# Molybdenum cofactor biosynthesis protein B: a minibinder interface, substitution by substitution

The target is molybdenum cofactor biosynthesis protein B from a Rhodothermaceae bacterium.

Target sequence: MSIHESGAPATLRFTLITVSDTRTKATDKSGACMARLVQHSGHTIASQCIIPDEPDVIQETIHAQSGNTDVVCVSGGTGISHRDQTFEAIHPLLDKRLPGFGELFRVLSWDQVGSRAMLSRAIAGTCADLIIFVVPGSPKAVELAMEKLILPEARHLVAELHKDSL

Starting binder sequence: MSEERERLKARIIEALKERMWVLVPAADDPDAGDADNMEWRPMAHKPELLERIAERHLERLERRAA

Structures and binding outcomes alike were computed here; none was measured in an experiment.

## The second helix beside the target's acidic residues

The first substitution, His57→Arg, was classified by the prediction as affinity-enhancing. Position 57 lies on the binder's second helix, where the histidine had only grazed the target's Asp56. The arginine formed salt bridges with Glu54 and Asp56 and packed against Asp56. Neighbouring binder residue Arg56 gave up its own salt bridge with Asp56, but kept the one with Glu60. A likely reason for the gain is that a full positive charge suits this acidic patch better than a histidine, which is mostly neutral at ordinary pH. Arg57 was carried forward into the working design.

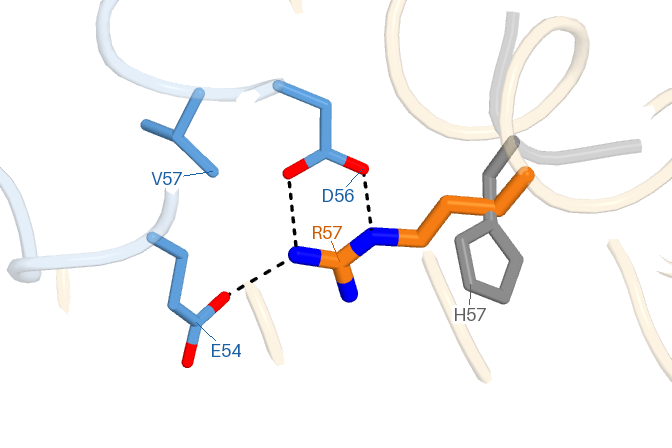
Close-up of His57→Arg with target residues Glu54, Asp56 and Val57; the old side chain is gray, the new one orange and the target's residues blue. Dashes in these pictures mark polar contacts in a single prediction; the text follows the consensus of the predictions, so the two can differ.

## The first helix and the first strand

In the next step, Leu16→Met, predicted target binding was strongly diminished. Position 16 is on the binder's first helix, and both side chains made only slight contact with the target's Val57. The one other change was that binder residue Arg52 now packed against Glu60. These contacts do not explain so large a predicted loss. The working design kept Leu16.

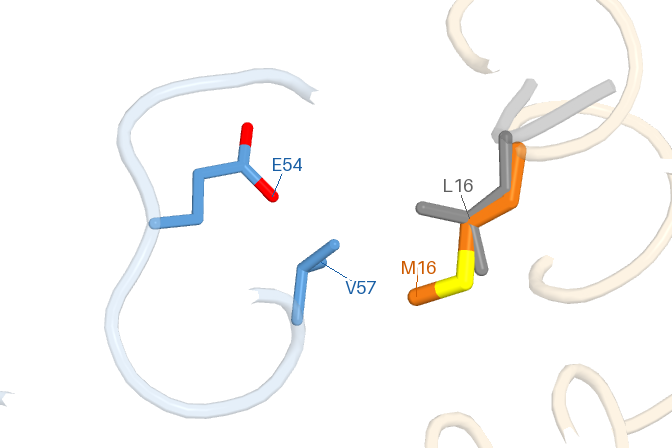
Close-up of Leu16→Met with target residues Glu54 and Val57.

The Val22→Ile variant's modelled grip on the target was about as tight as before. Residue 22 sits on the binder's first strand, where valine lightly touched the target's Gln48 and Cys49. Isoleucine, slightly larger and equally greasy, packed more firmly on Cys49. That small extra contact probably counted for little. Val22 stayed in the working design.

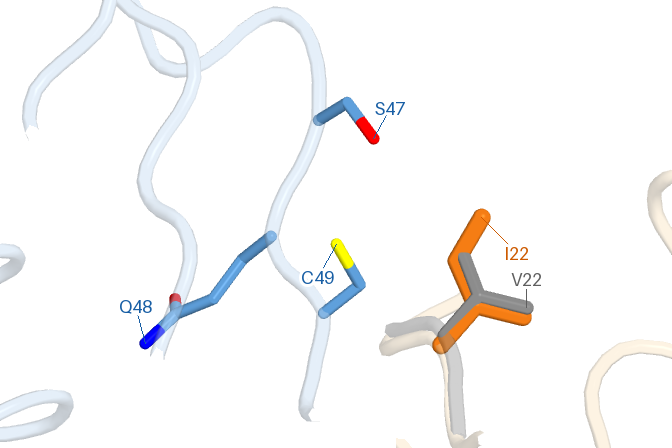
Close-up of Val22→Ile with target residues Ser47, Gln48 and Cys49.

## Helix, strand and loop changed together

With Arg19→Tyr, Leu23→Val, Ile53→Arg and Arg56→His made together, the binder was expected to bind far less tightly. In the working design, Arg19 on the first helix bridged Asp21 and Glu54 and packed on Pro52, while Leu23 paired with Gln48 through the backbone. On the second helix, Ile53 packed on Val57 and Glu60, and Arg56 held Glu60 by a salt bridge and Gln59 by a hydrogen bond. The model gave no trustworthy placement for the variant, so its new contacts cannot be read. Putting a charged arginine where Ile53 had met greasy Val57 may have contributed, but the four effects cannot be separated. None was kept.

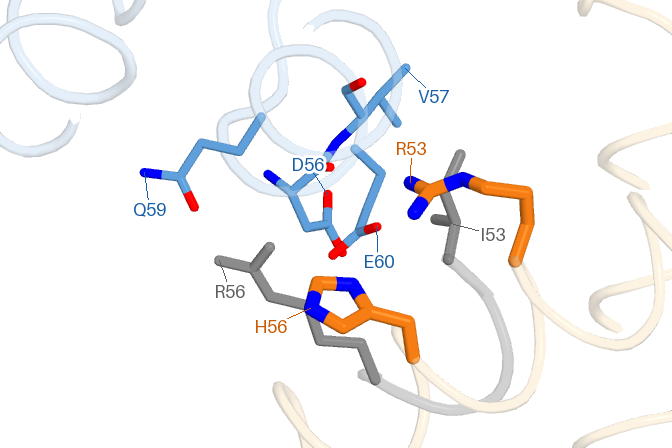
Close-up of Ile53→Arg and Arg56→His, with the variant laid onto the earlier design's pose, and target residues Asp56, Val57, Gln59 and Glu60.

The following step combined Leu16→Val, Met20→Asn, Leu23→Met and Ile53→Met, and the prediction classed the set as strongly affinity-reducing. Before the change, Met20, in the loop leading into the first strand, packed on the target's Ile51, Pro52 and Val57; the other three positions held the contacts already described. Again the modelled complex was too uncertain to show what replaced them. Polar asparagine is a poor match for the greasy surroundings of Met20, which may be part of the cause, though no single substitution can be blamed. The working design was unchanged.

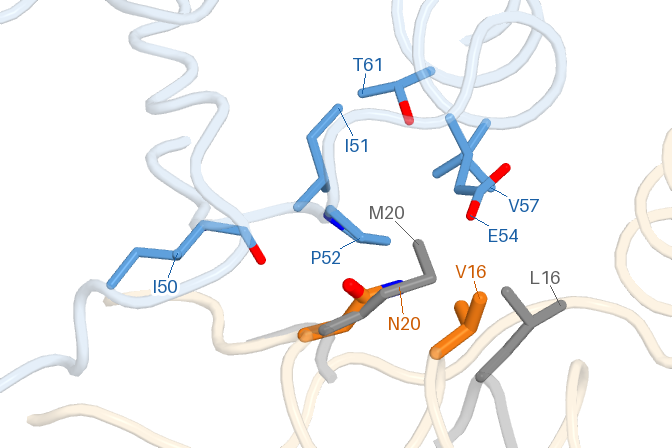
Close-up of Met20→Asn and Leu16→Val with target residues Ile50, Ile51, Pro52, Glu54, Val57 and Thr61.

For the combination Leu16→Met, Ile53→Met, Arg57→His and Arg60→Glu, target binding was predicted to be diminished. On the second helix, Arg57 lost its salt bridges with Glu54 and Asp56, and the histidine kept only a hydrogen bond and packing with Glu54. Arg60 had bridged Asp56; the glutamate merely brushed His82. Met53 moved from Val57 and Glu60 to Glu54, while Met16 gained packing on Pro52 and Glu54. Losing positive charge beside acidic residues is a plausible reason for the decline, but the substitutions came as a group. All four were dropped.

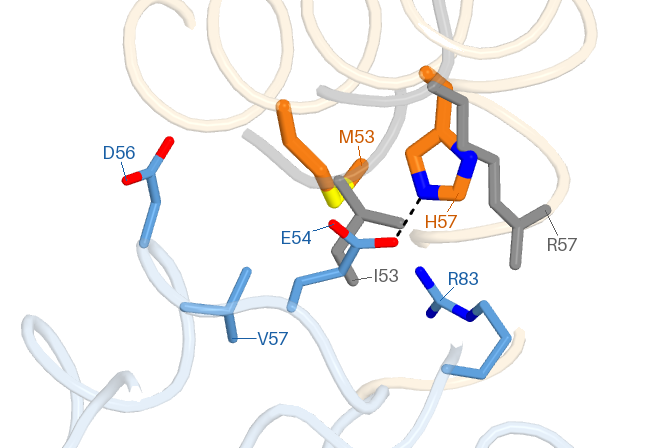
Close-up of Ile53→Met and Arg57→His, with the old binder laid onto the new pose, and target residues Glu54, Asp56, Val57 and Arg83.

The variant carrying Leu23→Asn, Gly33→Glu, Ala35→Val and Arg56→Ala had a tighter modelled grip on the target than before. Asn23 kept the strand's backbone pairing with Gln48 and added a side-chain hydrogen bond to it. In the loop between the strands, Glu33 and Val35 each made a backbone hydrogen bond to Gln39, and Val35 also packed on the target's Ala35. Ala56 kept only its packing on Glu60, losing a salt bridge and a hydrogen bond. The new strand and loop contacts may have outweighed that loss, although the share due to each substitution is unknown. All four entered the working design.

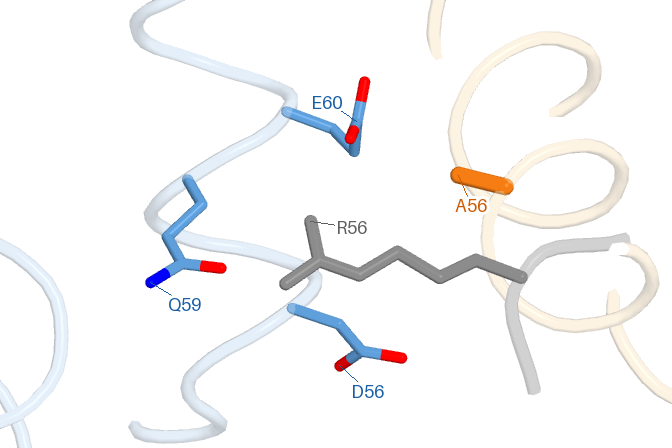
Close-up of Arg56→Ala with target residues Asp56, Gln59 and Glu60.

## Position 57 again, alone and in company

With Arg57→His, which restored the starting residue, the binder was expected to bind far less tightly. The two salt bridges, with Glu54 and Asp56, gave way to one hydrogen bond with Asp56. Binder residue Leu49, also on the second helix, stopped packing on Thr61. The loss of charge pairing is the likeliest reason, and it mirrors the gain first seen at this position. Arg57 remained.

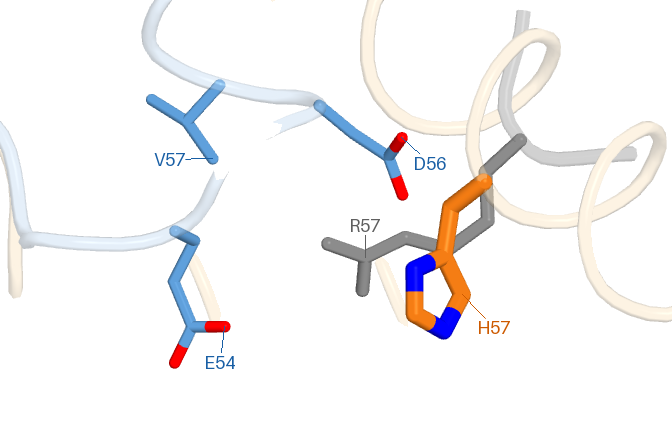
Close-up of Arg57→His with target residues Glu54, Asp56 and Val57.

Next came Arg19→Phe, Met20→Pro, Val35→Ile and Arg57→His as a set, predicted to be strongly affinity-reducing. The binder shifted on the target. Phe19 packed on Ile51 and Pro52 but had no salt bridge with Glu54, and Pro20 packed on Ile50 instead of Ile51, Pro52 and Val57. Ile35 reached Ile45 but lost the backbone hydrogen bond to Gln39. The strand's backbone pairing, by Trp21 with Ile50 and by Asn23 with Gln48, also disappeared. Arg57→His had been costly alone and probably was here too; the other three cannot be judged separately. The working design stood.

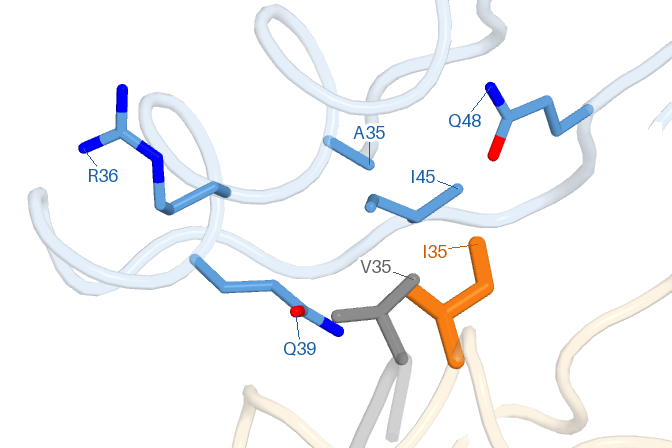
Close-up of Val35→Ile with target residues Ala35, Arg36, Gln39, Ile45 and Gln48.

## The helical face

On Arg52→Gln, target binding was predicted to be essentially preserved. Arg52, on the second helix, had bridged Glu60 and packed on Ala64; glutamine only skimmed both. The salt bridge therefore seems to have added little in this setting, perhaps because it was exposed to water. Arg52 was retained.

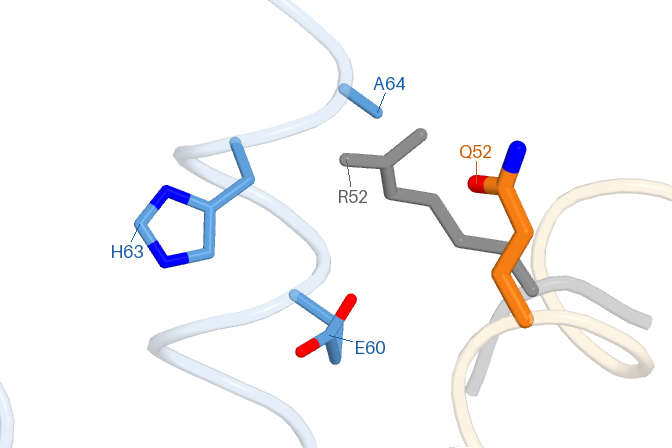
Close-up of Arg52→Gln with target residues Glu60, His63 and Ala64.

The Leu16→Lys variant's predicted grip on the target was far looser than before. Lysine did gain a salt bridge with Glu54 and packing on Pro52 and Glu54. However, the pose shifted: Arg19 exchanged its own salt bridge with Glu54 for contacts with Asp21, and Met20 lost its packing on Ile51 and Val57. The new charge pair probably did not repay that disruption. Leu16 stayed.

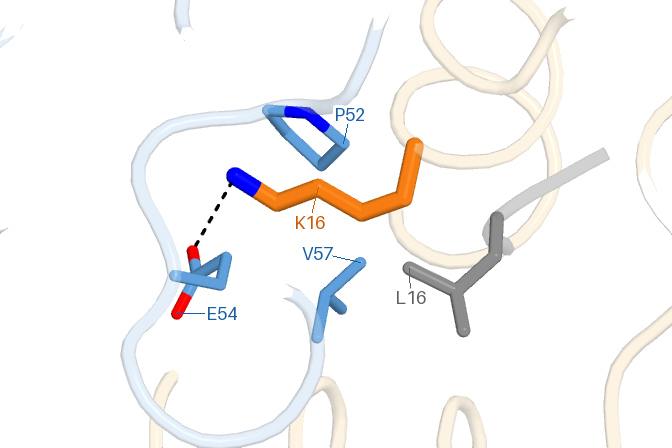
Close-up of Leu16→Lys with target residues Pro52, Glu54 and Val57.

With Ile53→Met, the binder was expected to bind less tightly. Methionine still packed on Val57 and Glu60, as isoleucine had. The visible losses were elsewhere, in Met20's packing on Val57 and Leu49's on Thr61. Methionine's greater flexibility may have loosened this part of the helix, but the contacts offer only weak support for that. Ile53 was kept.

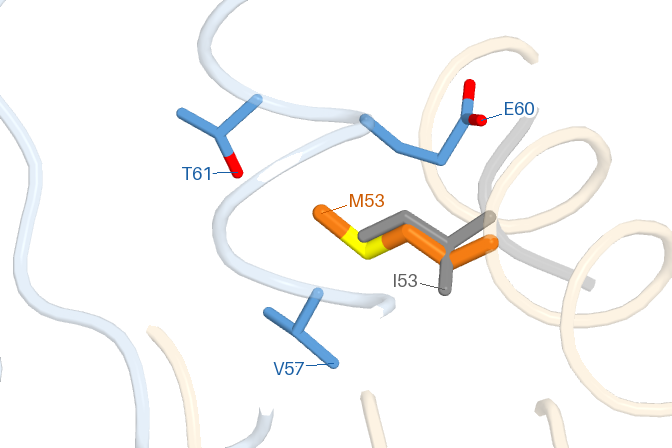
Close-up of Ile53→Met with target residues Val57, Glu60 and Thr61.

## The second strand and the connecting loop

Met38→Trp was classed by the prediction as affinity-enhancing. Position 38 is on the binder's second strand, and its methionine had no steady contact with the target. Tryptophan packed on Ile45, and its large aromatic surface probably accounts for the gain by covering that greasy residue. Trp38 joined the working design.

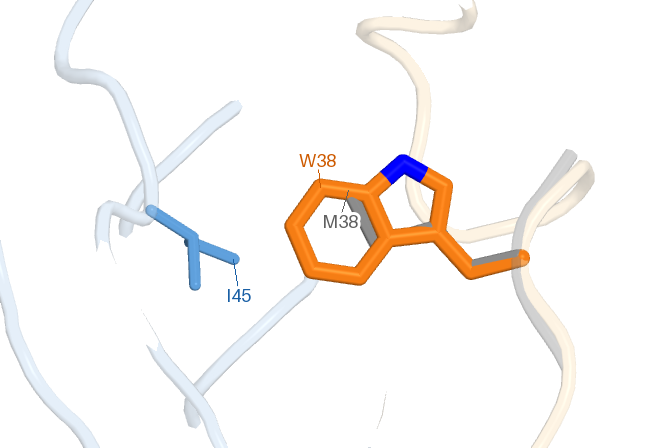
Close-up of Met38→Trp with target residue Ile45.

For Met20→Gln, Glu33→Asn, Asp34→Tyr and Arg52→Tyr together, predicted target binding was severely diminished. Gln20 kept packing on Pro52 but lost Ile51 and Val57. Asn33 preserved the backbone hydrogen bond to Gln39, and Tyr34 touched Gln39 as lightly as the aspartate had. Tyr52 gave up the Glu60 salt bridge and packed on Asp56, while Arg19 lost its salt bridge with Glu54. Swapping a greasy side chain for a polar one at position 20 is one plausible cause, but it was not tested alone. None of the four was adopted.

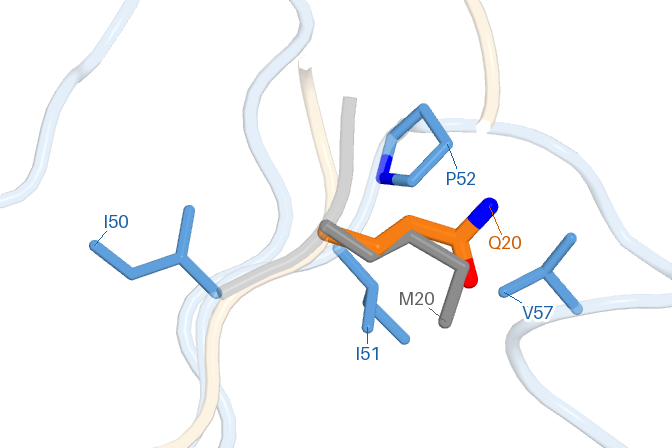
Close-up of Met20→Gln with target residues Ile50, Ile51, Pro52 and Val57.

## The outer turns of the second helix

The Arg57→Met variant's modelled grip on the target was looser than before. Methionine still packed on Asp56 but could not form the salt bridges with Glu54 and Asp56, and Arg52 lost its bridge to Glu60. Missing charge at position 57 is the simplest explanation. Arg57 stayed in place.

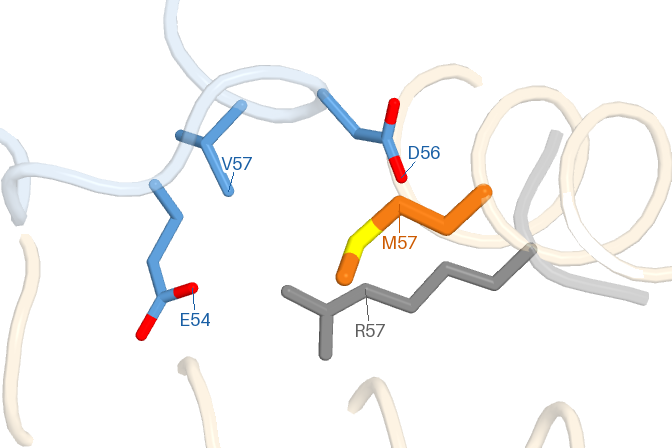
Close-up of Arg57→Met with target residues Glu54, Asp56 and Val57.

With Glu59→Arg, the binder was expected to bind about as tightly as before. Residue 59 is on the second helix, and neither side chain had a steady contact with the target. Even a reversal of charge probably matters little at that distance. Glu59 was retained.

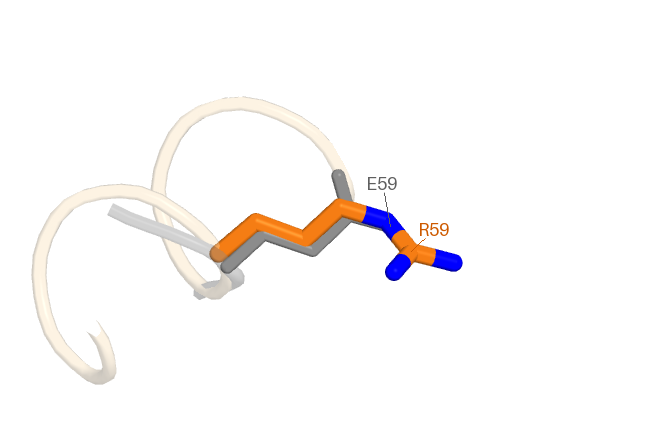
Close-up of Glu59→Arg, with no target residue close enough to be drawn.

## The overall best design

The best design overall was the one reached with Met38→Trp. It also carried His57→Arg, Leu23→Asn, Gly33→Glu, Ala35→Val and Arg56→Ala, and its predicted binding was far better than that of the starting binder.

Final binder sequence: MSEERERLKARIIEALKERMWVNVPAADDPDAEDVDNWEWRPMAHKPELLERIAEARLERLERRAA

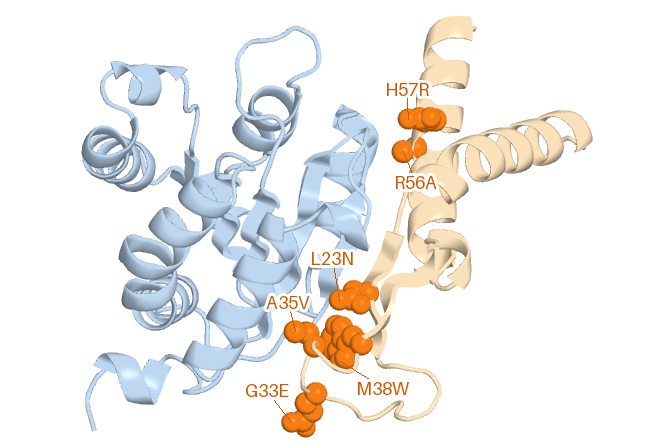
The whole final complex, with the target pale blue, the binder pale orange and the side chains that differ from the start shown as orange spheres.

## What this target wants from a binder

The predictions most clearly favor arginine at position 57, facing Glu54 and Asp56. Arginine beat histidine in two separate backgrounds and methionine in one, so a positive charge belongs there. They also favor a large aromatic side chain at position 38, over Ile45.

Positions 16 and 53 call for the greasy side chains already present. At 16, both methionine and lysine were costly alone, so even a new salt bridge is no safe reason to replace leucine. At 53, isoleucine was preferred to methionine. Met20 sits in a greasy pocket of contacts and is best left alone, though its replacements were only tried in groups.

Asn23, Glu33, Val35 and Ala56 are favored as a set, with no individual ranking. Arg19 and Arg60 pair with acidic target residues and are sensibly kept, but their replacements too were tested only in company. Trp21, Trp40 and Leu49 contact the target and were never varied.

There is freedom at position 22 for valine or isoleucine, at 52 for arginine or glutamine, and at 59 for either charge. The main things to avoid are removing the positive charge at 57 and disturbing the greasy contacts around 16 and 53.